# Mutating a nanobody against a DUF1048 domain-containing protein

The target was a DUF1048 domain-containing protein from Bacillota.

Target sequence: MEINIFSILQRWKQEKAEYRRYKKRINSLPRDYQIVMNEIENFLWTSAADHDSAMFMFKVLQDVLEFFESKAQEGMDVLDVVGQDVGGFCDDLLHELQGQTWNGKRKEQLNENIRKKLGRGE

Starting nanobody, numbered sequentially along the chain: EVQLLESGGGEVQPGGSLRLSCAASGFTVSDLSMHWYRQAPGKQREWVSTITLEGTTTYAESVKGRFTISRDNAKNTLYLQMSSLRAEDTAVYYCARAEIGRGIKFVWGQGTLVTVKP

Folding the sequences together gives this model.
Amino acid sequence: MEINIFSILQRWKQEKAEYRRYKKRINSLPRDYQIVMNEIENFLWTSAADHDSAMFMFKVLQDVLEFFESKAQEGMDVLDVVGQDVGGFCDDLLHELQGQTWNGKRKEQLNENIRKKLGRGE
Amino acid sequence: EVQLLESGGGEVQPGGSLRLSCAASGFTVSDLSMHWYRQAPGKQREWVSTITLEGTTTYAESVKGRFTISRDNAKNTLYLQMSSLRAEDTAVYYCARAEIGRGIKFVWGQGTLVTVKP
């Protein structure tokens, strides 16, 4: 029990520091990039339903941030990077990662639960 | 490995038409958004058009109404139909997609040159 509590506290400290560094990096982007990055954050966070999917979405957001930093350095307009469809860009992210995403696993569990509950006896 | 190969460029008169092709390998063209970009001499690469995995299309204002992006899933090929071409459309045209999984970056083809002769 106390080993679990100590481990949880250490993880929170590390996650908070990483989150602060991540937010600081966003604030260093050109303003238009910051706006789009924040909207992507909102979209992806509202797609997360639990701690594990939130941790996964944070890794995706760090990848997006790194990509945006690179494209901003090249002088690209942020809307050109995402093809003027930020929602489509987010769909690309979720689709490519779907095999390892929380949503894909949850769909399979739902199907298994329904099959079991409909009296298929298994 | 993801690869993109553009073709269909050439010389054309103002008001003319061309269809660009982008042959894709290593993935299916309908799995992600696909893009066309172009780069004129001495200028930065600029976005031209996007088709999303759902098939929604978007266009830069400078080409809207003249260019049409499409794809043929059976041939695994992306297209850009260009009409009413102007001198300012002269550029090397690139197709692109994002590579996602080990970070995010664009994968580009080598480009195909479109020259609109005055």

All structures and effects on binding described here were computed predictions, not measurements.

## 1. L53R

L53R replaced a leucine in the binder's CDR2 that rested against target D91. The mutation seemed to leave predicted affinity higher, and this mutant became the running best.

The arginine formed a salt bridge with target D91, and it also lay against target H95 and hydrogen-bonded to it. A positive, hydrogen-donating group probably suited this acidic spot better than a hydrocarbon had.

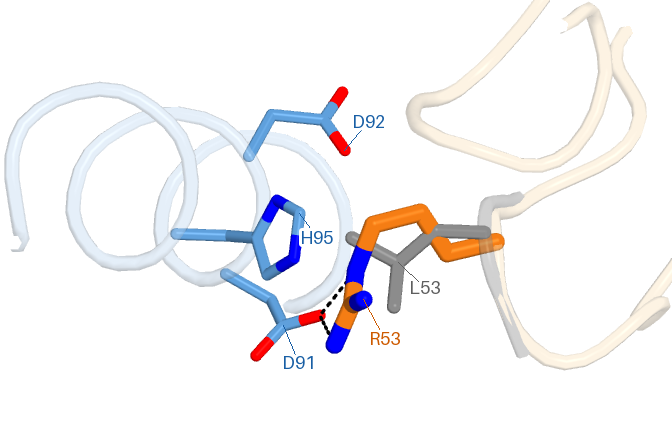
L53R near target D91, D92 and H95, with the old side chain gray, the new one orange and target residues blue. The close-ups each come from a single predicted structure, whose polar contacts are dashed; some don't hold up in repeat predictions, and the text doesn't count them.

## 2. T50L

T50L enlarged a CDR2 threonine that sat against target G83. Predicted association was strongly disfavored relative to the running best, so threonine stayed.

The mutant could not be placed reliably on the target. Contact with glycine means a close approach to the backbone, which may have left no room for leucine.

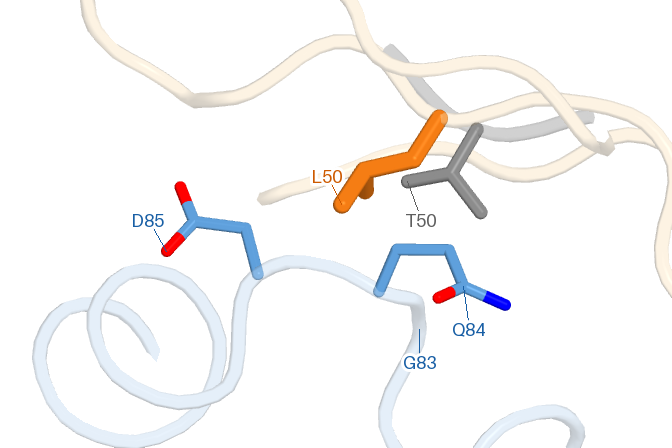
T50L beside target G83, Q84 and D85.

## 3. A98L

A98L changed a CDR3 alanine that had no consistent contact with the target. This interface was predicted to bind better, and the running best now carried both L53R and A98L.

The leucine reached target F67 and F89, probably filling hydrophobic space that alanine had left empty. The gain came despite losses in CDR2: binder T50 and T52 no longer touched target G83 and D85, respectively, and binder R53 gave up its hydrogen bond to target H95.

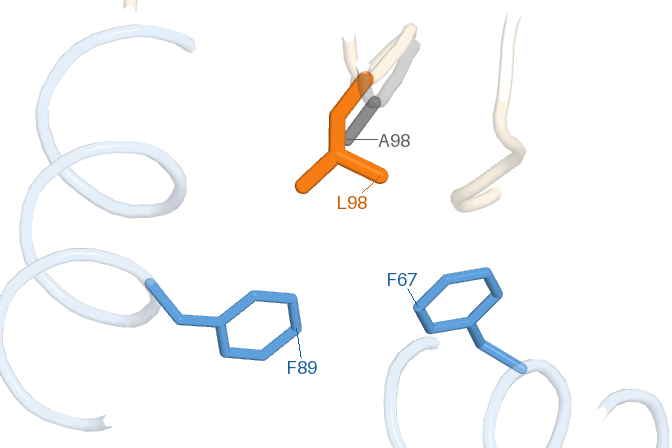
A98L with target F67 and F89.

## 4. E99R

E99R reversed the charge of a CDR3 residue with no lasting partner on the target. The modelled interaction roughly matched that of the running best, and the mutation was not kept.

Arginine found no partner either, which suggested that charge here mattered little to the interface.

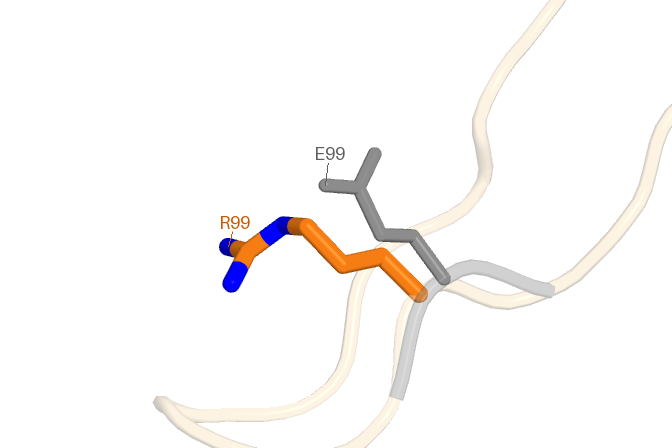
E99R, with no target residue near enough to be drawn.

## 5. F106Y

F106Y added a hydroxyl to a CDR3 ring that lay against target F67, K71 and V81. It appeared to lower predicted affinity, and phenylalanine was retained.

The binder shifted. Tyrosine still touched target F67 and hydrogen-bonded to the backbone of V81, but the packing with K71 and V81 was gone. The new bond apparently did not repay the loss of nonpolar fit.

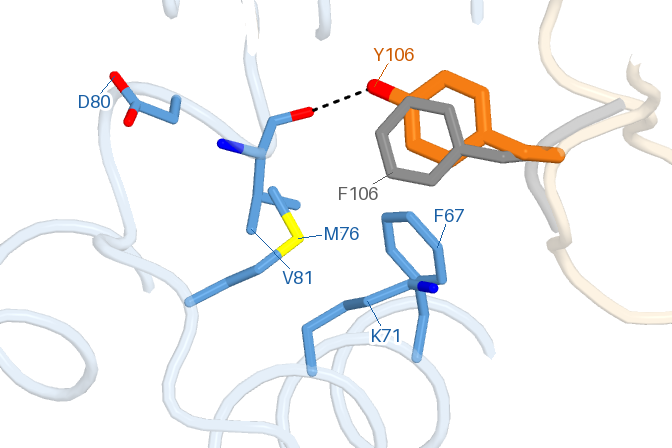
F106Y among target F67, K71, M76, D80 and V81.

## 6. R53K

R53K exchanged one positive side chain for another where the binder's arginine paired with target D91 and leaned on H95. Computed association was heavily disfavored relative to the running best, which kept its arginine.

No dependable pose emerged, so contacts could not explain the drop. Charge alone seemed insufficient, and arginine's reach and flat guanidinium group may have mattered.

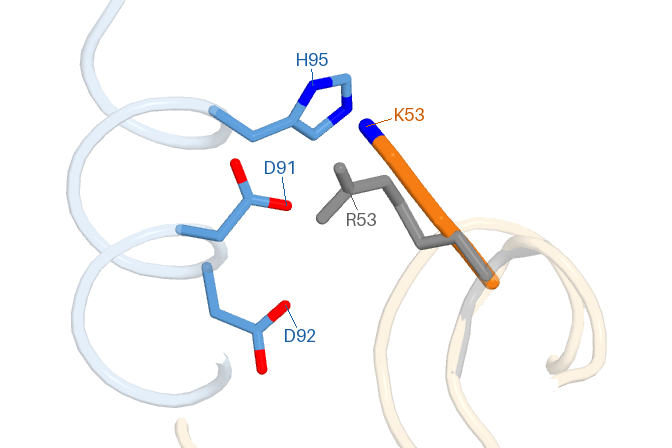
R53K laid onto the earlier design's pose, near target D91, D92 and H95.

## 7. L32P

L32P put proline into CDR1, at a leucine that only grazed target E96 in the running best. The mutant was predicted to bind far worse and was dropped.

The binder adopted a different pose, with the proline just brushing target E66. The faint original contact hardly accounted for so large a loss, but leucine may have supported the loop's shape.

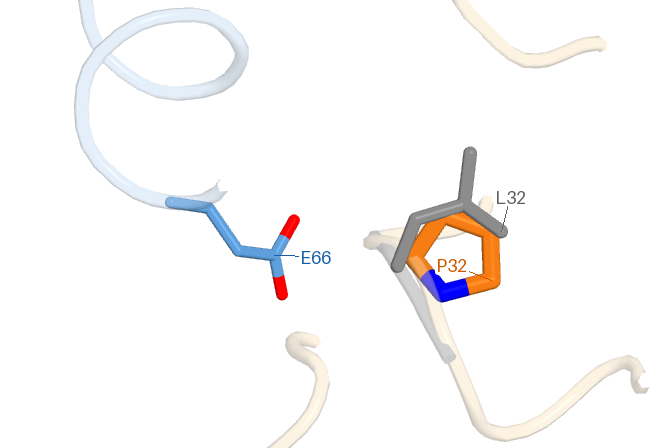
L32P near target E66, with the old binder laid onto the new pose.

## 8. R53Q

R53Q substituted a neutral amide for the CDR2 arginine that engaged target D91 and H95. The modelled interaction was much weaker than that of the running best, so arginine stayed.

The pose shifted, leaving glutamine in marginal contact with target E66. Binder I100 lost target D92, and binder E54 moved away from the like-charged target D91. Any relief of that repulsion was apparently outweighed by the lost salt bridge and packing.

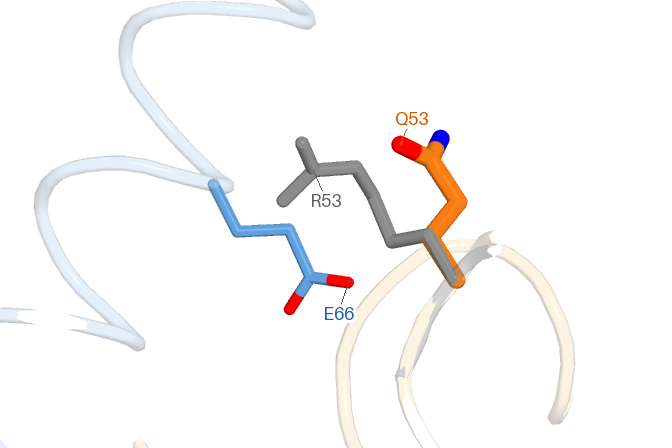
R53Q near target E66, with the old binder laid onto the new pose.

## 9. S33H

S33H replaced a CDR1 serine that hydrogen-bonded to target D92. It seemed to leave predicted affinity about where it was, and it was not carried forward.

Histidine rested against target D92 without the hydrogen bond. One kind of contact may simply have compensated for the other.

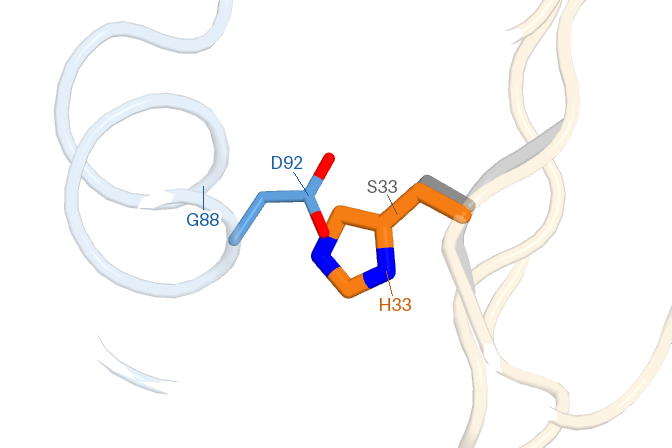
S33H beside target G88 and D92.

## 10. R53G

R53G removed the CDR2 side chain that bridged to target D91 and lay against H95. Predicted association was far less favorable than for the running best, which stood unchanged.

The binder settled into another pose, where the glycine backbone hydrogen-bonded to target E66. Losing the arginine probably removed an anchor, and glycine may also have loosened the loop.

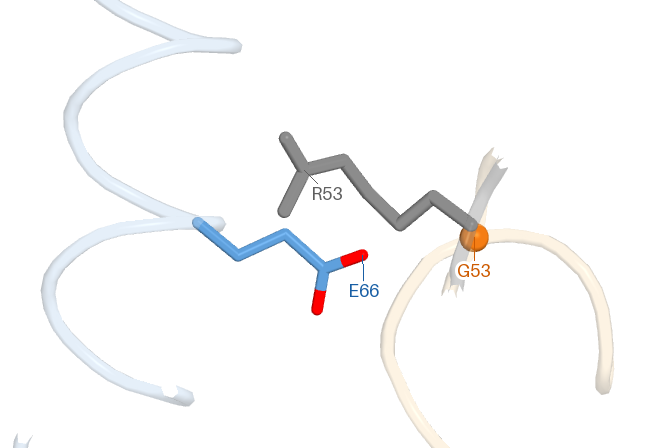
R53G near target E66, with the old binder superposed on the new pose.

## 11. I100F

I100F introduced an aromatic ring where a CDR3 isoleucine contacted target D92, L93, E96 and L97. The interface was predicted to bind about as well as before, and isoleucine was kept.

Phenylalanine held on to target D92, L93 and E96 but not L97. This helical surface seemed to accept a larger hydrophobic group without rewarding it.

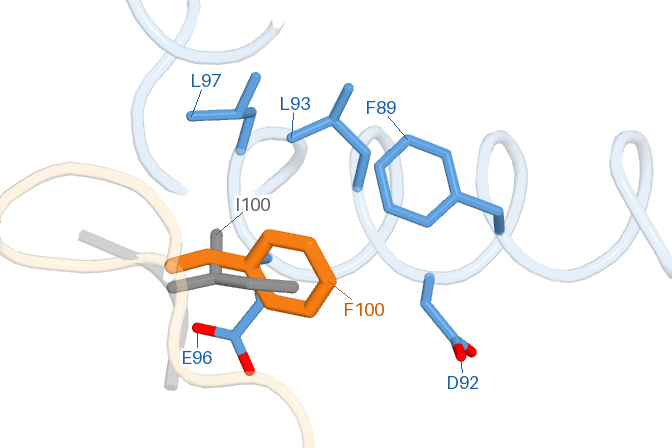
I100F among target F89, D92, L93, E96 and L97.

## 12. F106L

F106L put a smaller, aliphatic side chain in place of the CDR3 ring that touched target F67, K71 and V81. The computed interaction was weaker than that of the running best, and the mutation was discarded.

Leucine reached only target F67. Tyrosine had lost the same packing, suggesting that phenylalanine's value lay in also fitting against target K71 and V81.

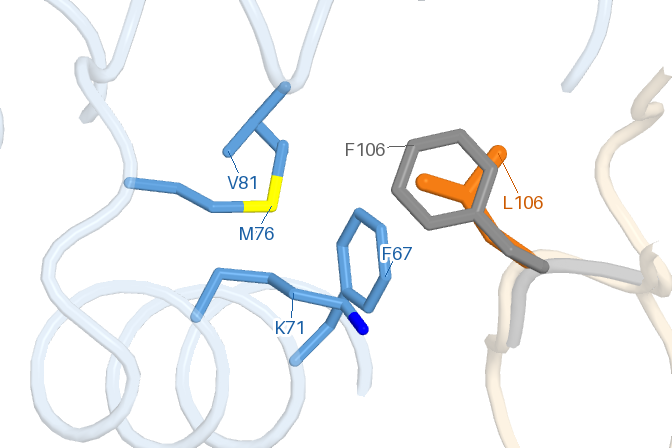
F106L with target F67, K71, M76 and V81.

## 13. R53S

R53S placed a short polar residue where the binder's arginine met target D91 and H95. It appeared to leave predicted affinity much lower, and the running best was unchanged.

In a different pose, serine hydrogen-bonded to target E66 through both its backbone and its side chain. As with glycine, bonding elsewhere seemed a poor substitute for arginine's contacts.

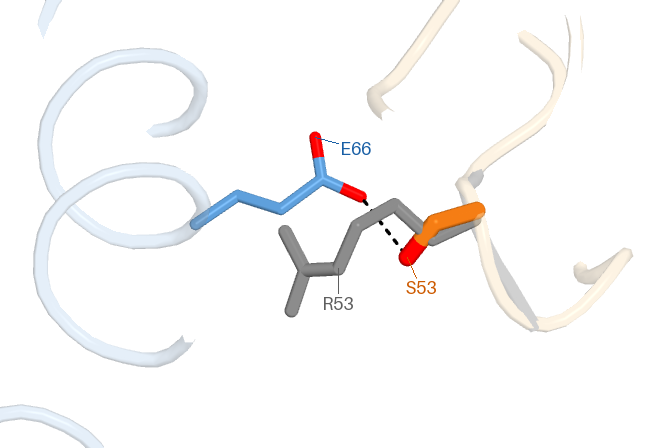
R53S near target E66, with the old binder laid onto the new pose.

## 14. I100P

I100P replaced the CDR3 isoleucine lying along target D92, L93, E96 and L97. Modelled association was strongly disfavored relative to the running best, so isoleucine remained.

The binder's position on the target was too uncertain to interpret. Since phenylalanine had been tolerated, the likely problems were proline's short reach and its constraint on the loop backbone.

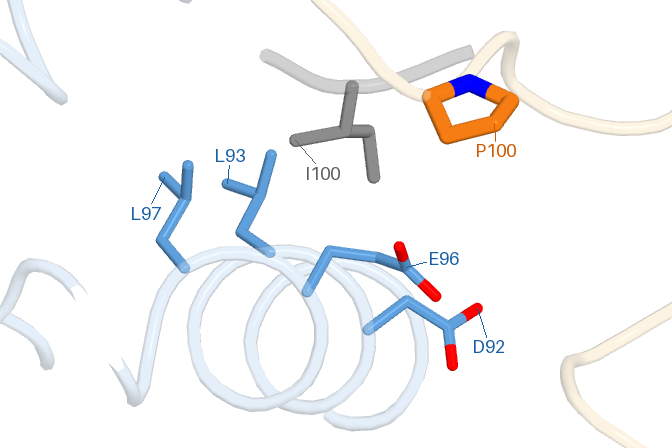
I100P laid onto the earlier design's pose, beside target D92, L93, E96 and L97.

## 15. G101M

G101M added a long side chain at a CDR3 glycine that only skimmed target D63 and L97. The mutant was predicted to bind much like the running best and was not adopted.

Methionine lay against target L97 and Q100, while binder I104 lost target L93 and binder F106 lost target V81. The gains and losses plausibly cancelled.

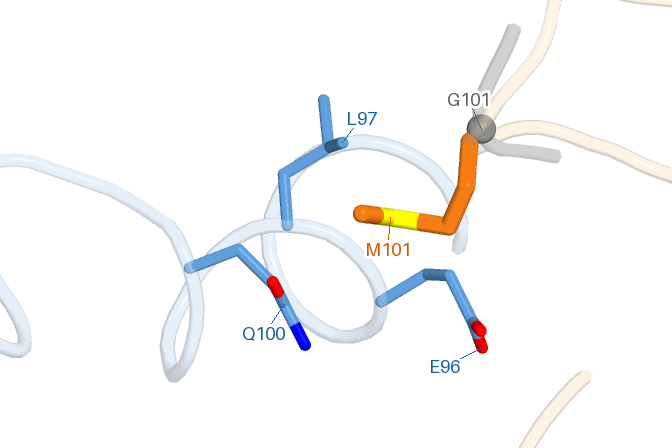
G101M with target E96, L97 and Q100.

## 16. L32T

L32T put a smaller, polar residue at the CDR1 leucine that lightly touched target E96. The predicted interaction was far weaker than that of the running best, and leucine was retained.

The pose shifted and threonine made only glancing contact with target E66. Binder R53 lost its salt bridge to target D91, and binder E54 also moved away from that aspartate. Taken with the proline result, this suggested that leucine helped position the binding loops, though its target contacts did not show how.

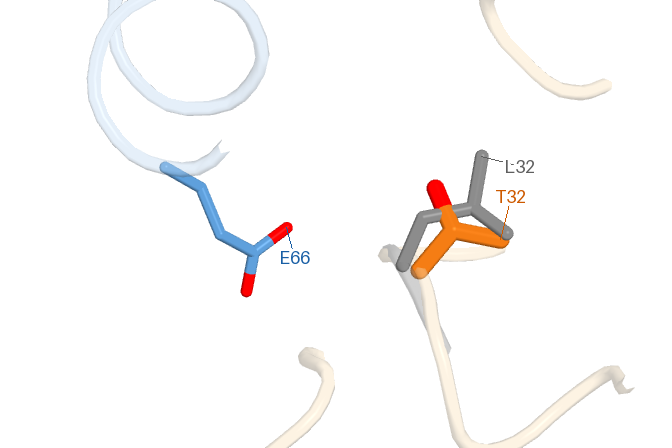
L32T near target E66, with the old binder superposed on the new pose.

## The final design and what the target wants

The best design overall carried L53R and A98L. It was predicted to bind far better than the starting nanobody, although confidence in its modelled interface was only moderate.

Final sequence: EVQLLESGGGEVQPGGSLRLSCAASGFTVSDLSMHWYRQAPGKQREWVSTITREGTTTYAESVKGRFTISRDNAKNTLYLQMSSLRAEDTAVYYCARLEIGRGIKFVWGQGTLVTVKP

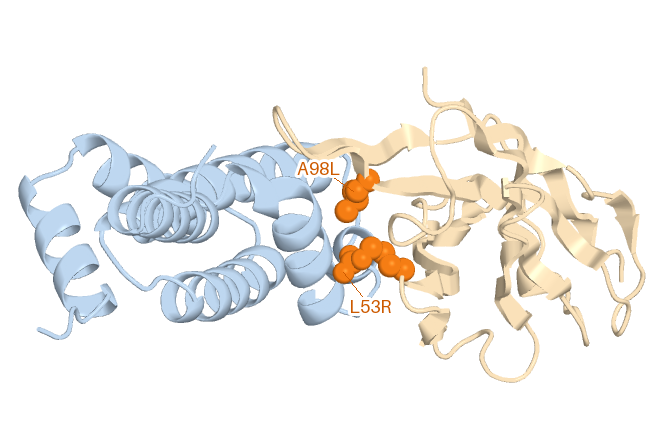
The final complex, with the target pale blue, the binder pale orange and the side chains from L53R and A98L as orange spheres.

The predictions favored a hydrophobic CDR3 laid across the target's helices. Leucine at binder position 98 reached target F67 and F89, and phenylalanine at 106 spanned target F67, K71 and V81. At binder position 100, either isoleucine or phenylalanine served against the helix bearing target L93. Binder I104 covered target D63, V64, F67 and L93, while the binder's framework residues Y37, Q44 and W47 met the target between G75 and Q84. These last positions were never mutated, so their preferences remained untested.

In the polar part of the site, the predictions favored arginine at binder position 53, facing target D91 and H95, over every alternative tried. Binder position 33 accepted serine or histidine against target D92, and position 32 did best with leucine despite its slight direct contact.

The binder changes that the predictions argued against were replacing R53, even with lysine, enlarging T50 to leucine, exchanging F106 for tyrosine or leucine, and placing threonine at 32 or proline at 32 or 100. E99R and G101M offered no clear benefit. Added hydrophobic bulk was favored only at binder position 98, where it reached the target's aromatic rings.